# Nanobody variants against a DUF6455 protein

The target is a DUF6455 domain-containing protein from Rhodobacterales.

Target sequence: MIDPDKLKTHAALFDRMGKAVGLDLEEEAISGSLQFEEIAEAVLRCTRCACLKTCSRYLGTLTQEIDRTPDYCRNSDLLAYLKEERGLAAE

Starting nanobody, numbered sequentially like the target: QWQLVESGGGLVQAGGSLRLSCTASGFWMGEVVTGWYRQTAGNEREWVAFIKNVFAHEYADSVKGRFTISRDNAKNTVYLQMNSLKPEDTAVYYCAAIAVSEYEFSWGQGTPVTVSS

In silico complex, binder last:
């Protein structure tokens, strides 16, 4: 069973990583680009990552939007897909 | 625990109106994204309308100008006013609440809406 605090910790990291690459994940859910079950799966993928502390430190150092996630992010494909759908490369 | 209860669905003729209500318990709607999605008999899931805060609300193109989302924070309730209803609006309508950073995404049991011609 997954600890609810672990789920919230990783959900917060997932949301922060989304913001770092220029996404508002609640807006993606509202638009239908991100299904509720996809959010749950993304957070579960994040809970299986061994890089929690590294990820949190990296996000805390950012001063500008980044183009893509770090290589260790298990949600890189999902976030890249959402960026492509919004056309964030044109910004 | 977050709970959402929908009401107000039913049978209505094309051109008619319905008002859906969704009352929350276990959380305050004012600090989360709340709104509505619908699912047709073909299992197609479509967002309809969401309200994020006073300044941010969105509608699907298919309902713009006909549907209005609103929220009454004192009653912890979100509403969907549906006007000029069409047969293609026939679906089960679900109230939803989402806060990604809190790992919260909840929906109610759904309220069926049937629009006859």
């Amino acid at each position: 069973m997954i600890d609810p605090d672990k789920l919230k910790t990783h959900a917060a990291l997932f949301d922060r990583m989304g913001k770092a690459v220029g996404l508002d994940l609640e807006e993606e859910a509202i638009s239908g680009s991100l299904q509720f079950e996809e959010i749950a799966e993304a957070v579960l993928r994040c809970t299986r990552c061994a890089c929690l502390k590294t990820c949190s430190r990296y996000l805390g150092t950012l001063t500008q939007e980044i183009d893509r996630t770090p290589d260790y992010c298990r949600n890189s494909d999902l976030l890249a897909y959402l960026k492509e759908e919004r056309g964030l490369a044109a910004e | 625990q977050w709970q959402l209860v929908e009401s107000g669905g039913g049978l209505v003729q094309a051109g008619g109106s319905l008002r859906l209500s969704c009352t929350a318990s276990g959380f305050w709607m004012g600090e989360v994204v709340t709104g509505w999605y619908r699912q047709t008999a073909g299992n197609e899931r479509e967002w309809v309308a969401f309200i994020k805060n006073v300044f941010a609300h969105e509608y699907a193109d298919s309902v713009k100008g006909r549907f209005t989302i609103s929220r009454d924070n004192a009653k912890n309730t979100v509403y969907l006013q549906m006007n000029s209803l069409k047969p293609e609006d026939t679906a089960v309508y679900y109230c939803a609440a989402i806060a990604v950073s809190e790992y919260e995404f909840s929906w109610g049991q759904g309220t069926p809406v049937t629009v006859s011609s």

Every structure and every shift in binding described here comes from prediction, not measurement.

(1) Engineered into the starting nanobody, E58D+A99R+V100K+Y103K greatly loosens predicted binding. In the binder's CDR3 loop, V100 sits against target D15, L25, E26 and I39, while Y103 covers target L7, A11, A40 and V43. The variant has no reliable bound structure. Putting charged lysines on these largely nonpolar helix surfaces is a likely cause, and the starting design remains the parent sequence.

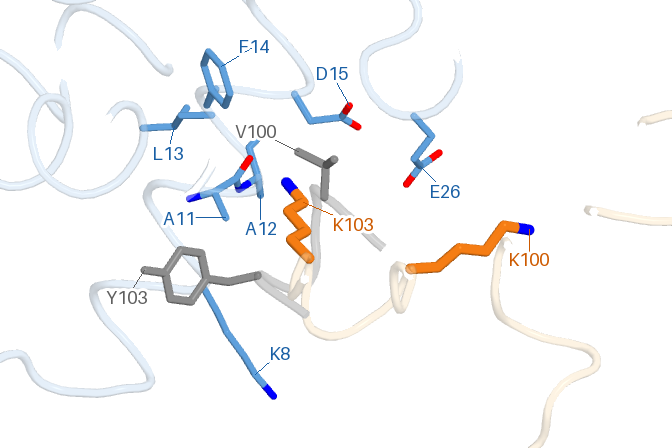
Y103K and V100K laid onto the parent's pose, with old side chains gray, new ones orange, and target residues including A11, F14, D15 and E26 blue. These views use one predicted model apiece and draw its polar contacts as dashes; a bond that most other predictions lack is treated as absent in the text.

(2) I98Y+V100K+S101L+Y103K and its predicted consequence for complex formation: a large loss. The same lysines appear, now with bulkier replacements for binder I98, which rests on target F36, and binder S101, which meets target D15. No convincing complex emerges, and the shared lysines are the natural suspects.

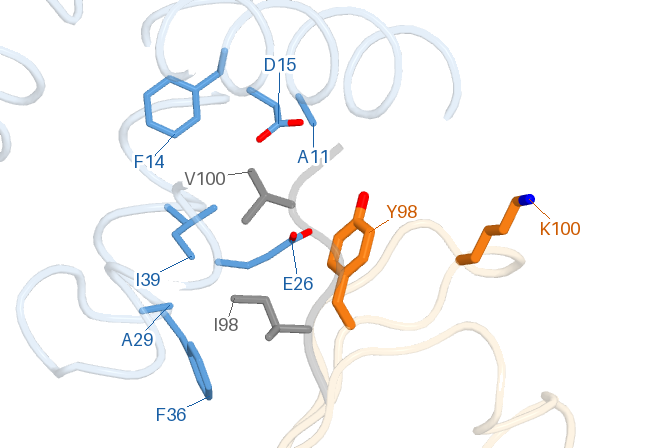
V100K and I98Y on the parent's pose, near target E26, A29, F36 and I39.

(3) K52I+E58L+Y103M on the target: probable impairment, and a severe one in the prediction. In CDR2, binder K52 forms a salt bridge with target D24, while binder E58 lies near the like-charged target E27. Removing that repulsion could help, but any benefit appears outweighed by losing the bridge, the aromatic ring at binder position 103, or both.

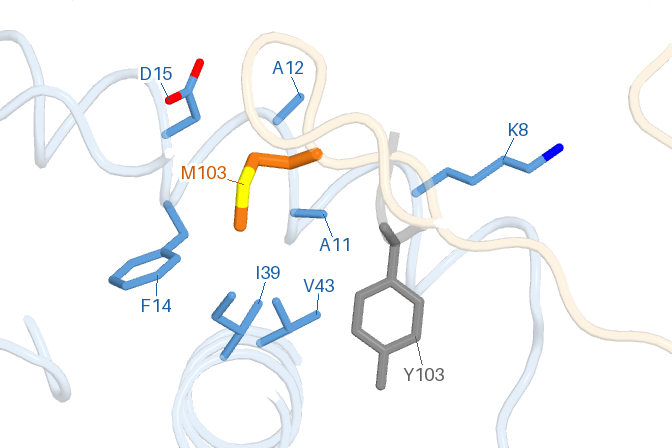
Y103M among target residues including A11, F14, I39 and V43.

(4) Modeling suggests that E58A+V100T+Y103F, versus the parent sequence, sharply loosens binding. The CDR3 changes look mild: threonine keeps valine's branched shape, and phenylalanine keeps tyrosine's ring. Yet the binder no longer docks reliably. Adding a hydroxyl near target L25 and I39 may be costly, as may removing the one on binder Y103.

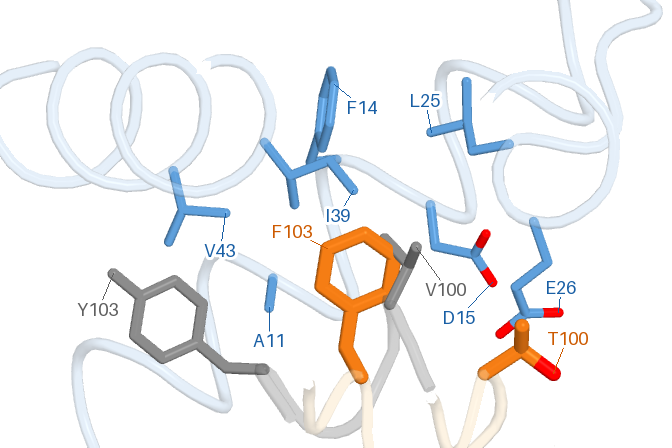
Y103F and V100T on the parent's pose, beside target A11, L25, I39 and V43.

(5) Changes are made to the binder: V33L+F50Y+K52T+E102R. The predicted outcome for binding is a steep decline. Binder V33, in CDR1, and F50, in CDR2, both lean on target I30, so larger side chains may crowd it. Threonine also cannot replace the salt bridge to target D24. With the variant's placement uncertain, these explanations remain open.

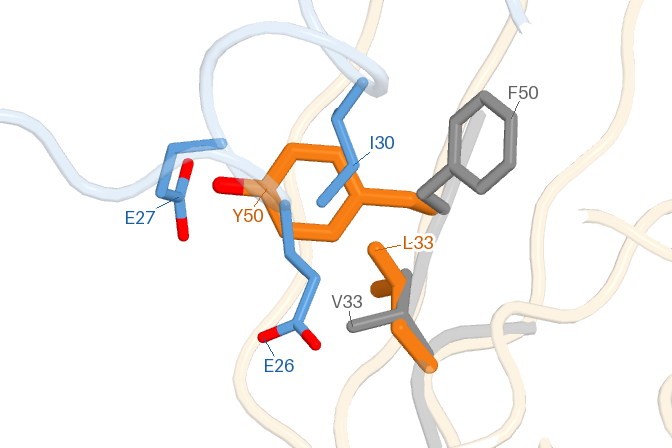
V33L and F50Y on the parent's pose, facing target E26, E27 and I30.

(6) Built into the parent sequence, F50E+Y103G+E104P+F105N is expected to weaken binding greatly. Three aromatic side chains leave the binder at once, including F105, which lies against target F36 and I39. Glutamate, glycine and asparagine offer little nonpolar surface in return, and proline may also distort CDR3.

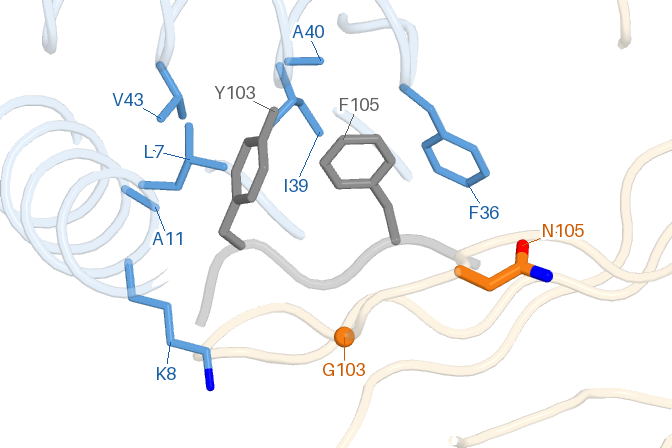
Y103G and F105N on the parent's pose, with target L7, A11, F36, I39 and V43.

(7) V100K+Y103K+F105W and its computed effect on complex formation: a heavy loss. Tryptophan keeps an aromatic side chain available for target F36 and I39, but no dependable binding mode results. Because the lysine pair is present again, this says little about tryptophan itself.

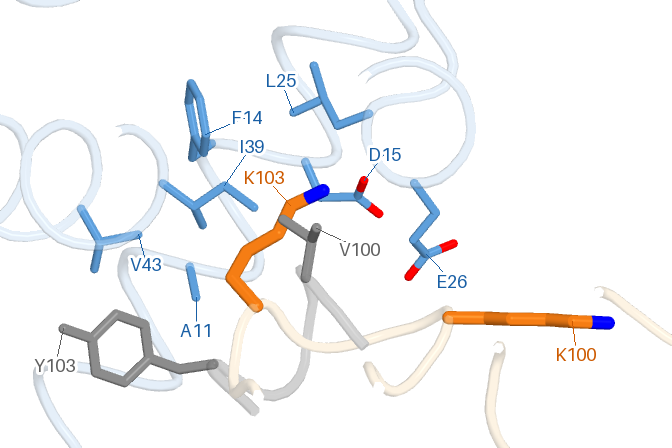
V100K and Y103K on the parent's pose, near target A11, L25, I39 and V43.

(8) A56N+I98Y+S101Y+Y103K on the target: probable impairment, predicted to be large. Binder A56 has no consistent contact to lose, which points toward CDR3. Keeping binder V100 is not enough here. The lysine may suit target L7, A11 and V43 poorly, or the new tyrosines may be too bulky beside target F36 and D15.

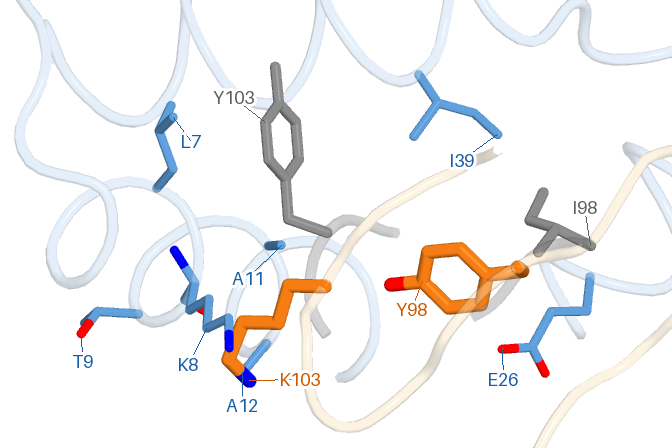
Y103K and I98Y on the parent's pose, with target L7, A11, E26 and I39.

(9) The calculation suggests that F50L+I98R+V100S+Y103L binds far more loosely than the parent sequence. Arginine brings a charge to the position facing target F36, and serine offers target L25 and I39 less nonpolar surface than valine. The leucines stay hydrophobic but lack the rings they replace. Any of these could contribute.

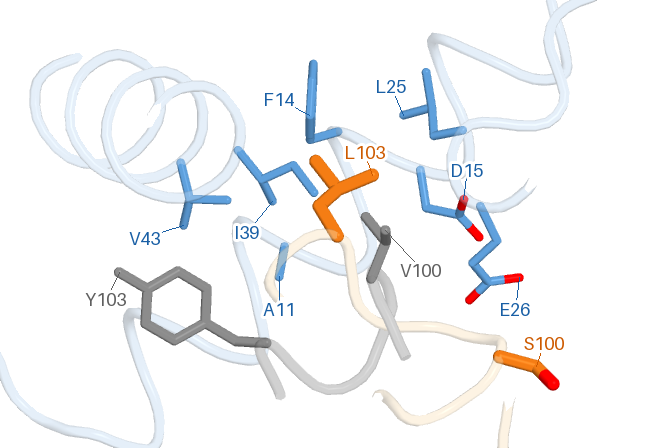
Y103L and V100S on the parent's pose, beside target A11, F14, L25 and V43.

(10) The binder receives V33D+V100K+S101E+F105W. The outcome for predicted binding is a major decline, even with binder Y103 intact. Binder V33 contacts target E26, and binder S101 contacts target D15, so both new acids would face negative charges. That repulsion plausibly adds to the cost of lysine at position 100.

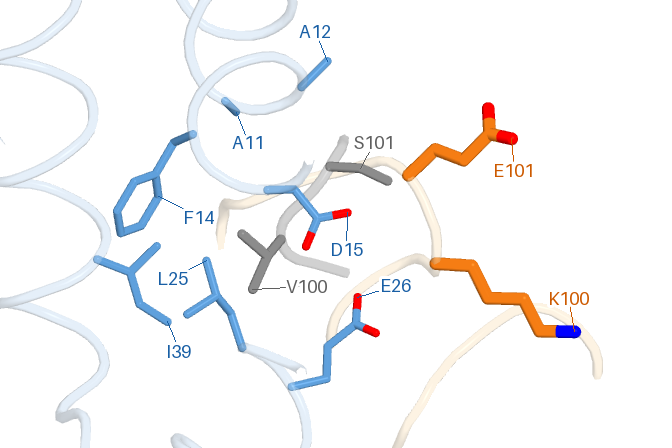
V100K and S101E on the parent's pose, near target A12, D15, L25 and E26.

(11) Introduced into the parent sequence, S101D+E102D+Y103F greatly loosens computed binding. Binder E102 only grazes target K8, so shortening it seems the smaller risk. More likely liabilities are another acid beside target D15 and the missing tyrosine hydroxyl, although there is no trustworthy structure to distinguish them.

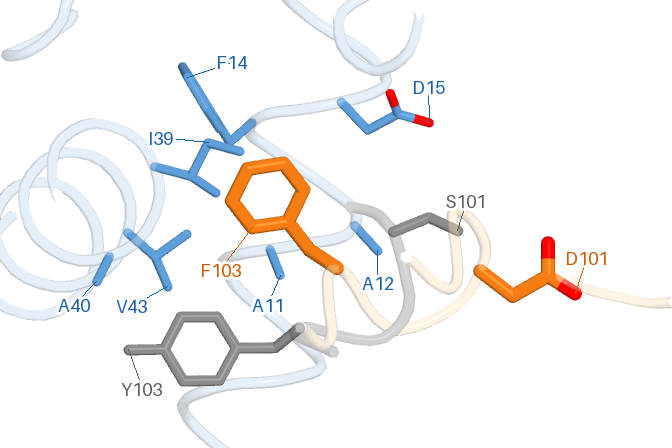
Y103F and S101D on the parent's pose, with target A11, D15, A40 and V43.

(12) F50I+V100L+S101A and its predicted consequence for complex formation: a gain. Binder I50 still meets target I30. Binder L100 keeps the backbone hydrogen bond to target E26 and trades contact with target I39 for F14, while binder A101 rests on target A12 instead of D15. Elsewhere, framework R45 gains a hydrogen bond to target Q35, and binder V33 and I98 lose contact with target I30 and F36, respectively. Compatible nonpolar packing may explain the gain, but no single change can take the credit. This variant becomes the parent sequence.

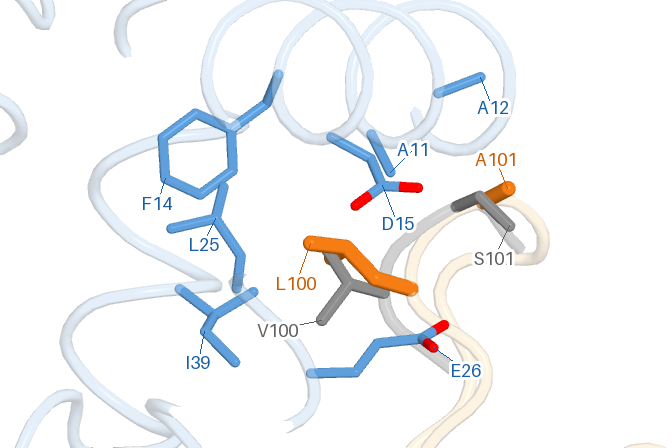
V100L and S101A among target A12, F14, D15, L25 and E26.

(13) K52H+A99H+F105L on the target: probable impairment, computed to be severe. In the new parent sequence, binder K52 forms salt bridges with both D24 and E27 of the target. Histidine is shorter and mostly neutral, so it is unlikely to sustain them. Leucine may also cover target F36 and I39 less well than phenylalanine.

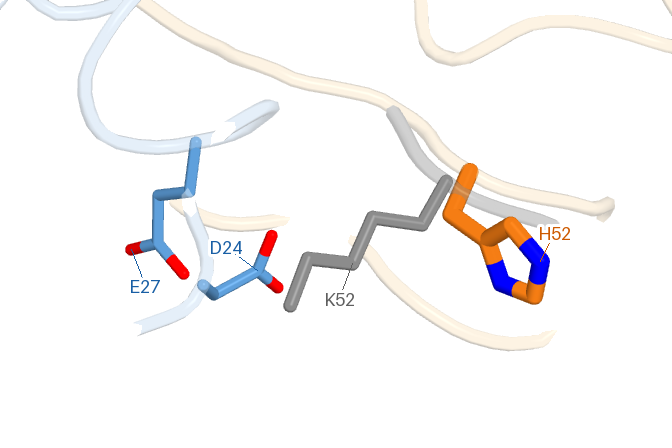
K52H on the parent's pose, opposite target D24 and E27.

(14) Modeling suggests that I50W+A99N+F105V+S106Y, versus the parent sequence, loosens binding drastically. Binder A99 and S106 only brush the target, whereas the other two positions make real packing contacts. Tryptophan may be too large against target I30, and valine too small to span target F36 and I39.

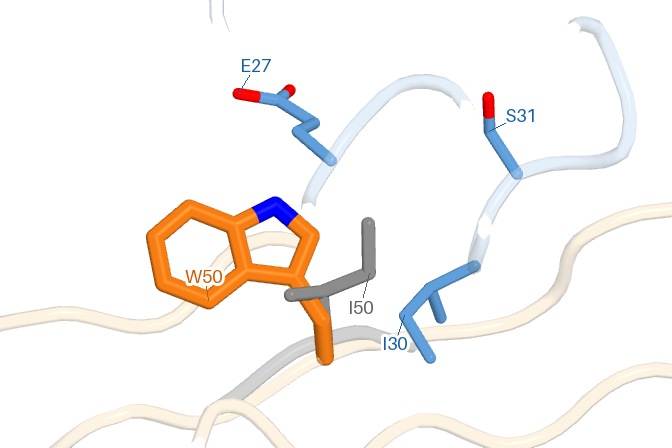
I50W on the parent's pose, beside target E27, I30 and S31.

(15) Changes are made to the binder: I50T+I98R+Y103F+S106G. The expected outcome for binding is a sharp decline. Binder I50 and I98 both touch target I30, and polar replacements probably serve it poorly, even with target E26 near the arginine. Y103F again accompanies a large loss, though always alongside other changes.

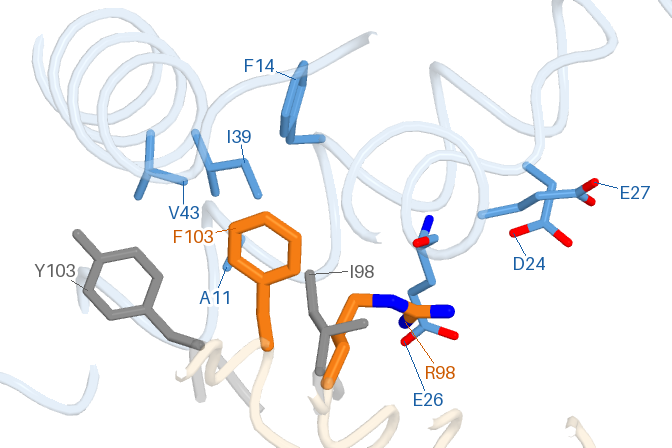
Y103F and I98R on the parent's pose, with target A11, E26, E27 and V43.

(16) Engineered into the parent sequence, K52D+I98Y+L100K+Y103K greatly weakens predicted binding. Aspartate reverses the charge facing target D24 and E27, likely turning attraction into repulsion. Lysines also replace the side chains that cover target F14, L25, L7 and V43, and the binder finds no clear placement.

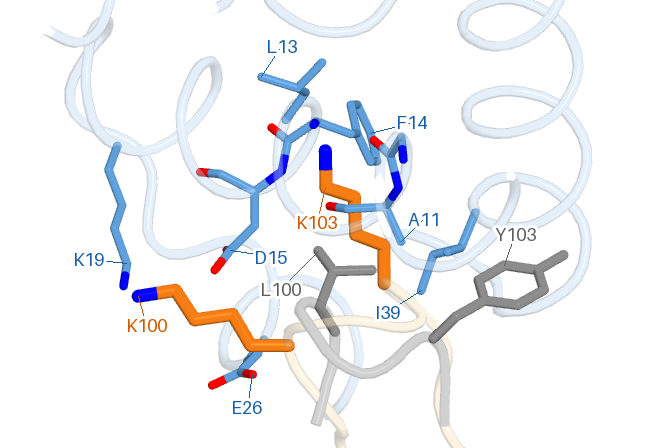
L100K and Y103K on the parent's pose, near target A11, F14, D15 and E26.

(17) I50F+I98E+L100K+Y103K and its modeled consequence for complex formation: a large loss. Phenylalanine at binder position 50 already fits against target I30 in the starting design, so the charged changes are likelier causes. Glutamate would sit near target E26, and the lysines again face nonpolar patches.

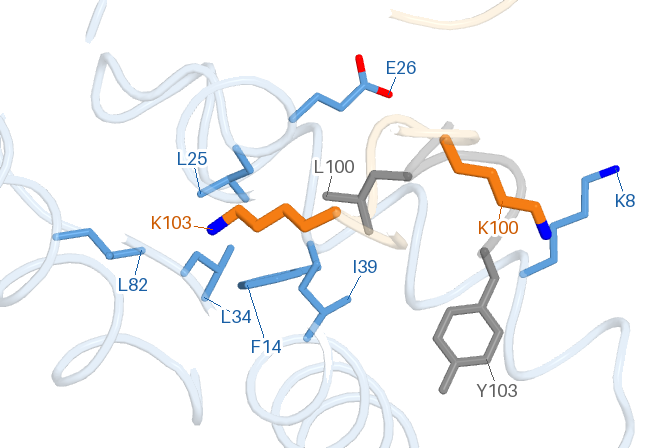
L100K and Y103K on the parent's pose, with target K8, F14, L25 and I39.

(18) I50F+E58I+L100V+E104I on the target: probable improvement in predicted binding. Binder positions 50 and 100 return to their starting residues, with F50 on target I30 and V100 reaching both F14 and I39 of the target. Binder I58 only skims target I30 but removes the like charge near target E27, a plausible benefit. Binder position 104 has no steady contact before or after, so contacts do not explain its role. Framework Y37 gains hydrogen bonds to the backbone of target A29 and I30, and binder V33 regains target I30. In exchange, binder R45, W47 and K52 lose their links to target Q35, S31 and D24, respectively. All four changes carry forward, with their separate effects unresolved.

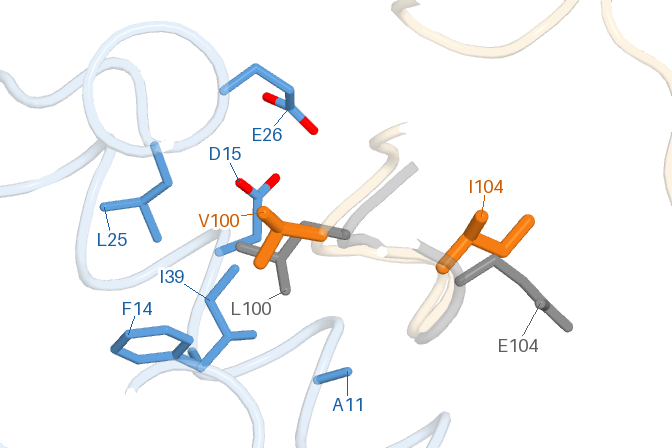
L100V and E104I, shown with target F14, L25, E26 and I39.

Variant 18 is the best design overall. It differs from the start by E58I+S101A+E104I and is predicted to bind far better, with moderate confidence in the modeled interface.

Final sequence: QWQLVESGGGLVQAGGSLRLSCTASGFWMGEVVTGWYRQTAGNEREWVAFIKNVFAHIYADSVKGRFTISRDNAKNTVYLQMNSLKPEDTAVYYCAAIAVAEYIFSWGQGTPVTVSS

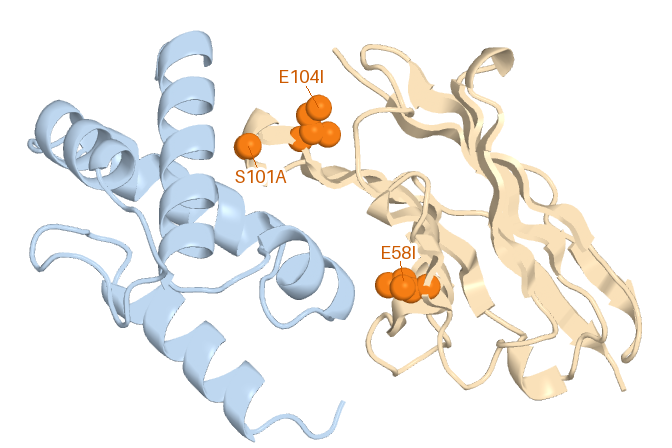
The final complex, with the target pale blue, the binder pale orange and side chains that differ from the start as orange spheres.

For this target, the predictions favor a CDR3 that lays nonpolar side chains across the helices. Binder position 100 suits valine or leucine, which contact target F14 and L25 while the backbone hydrogen bonds to target E26. The better designs keep binder Y103 against target L7, A11 and V43, binder F105 against target F36 and I39, and isoleucine at 98. They also have a small, uncharged alanine at 101.

Outside CDR3, the predictions favor surrounding target I30 with binder V33, Y37, W47 and either phenylalanine or isoleucine at 50. Near the acidic target D24 and E27, the best design pairs lysine at 52 with a neutral residue at 58.

The changes to avoid are charged or polar residues at binder positions 50, 98 and 100, acids facing target D15 or E26, and replacements for K52, Y103 or F105, even conservative ones. Each appears only in variants with much weaker predicted binding, but always with other changes, so these preferences are inferences from recurring patterns.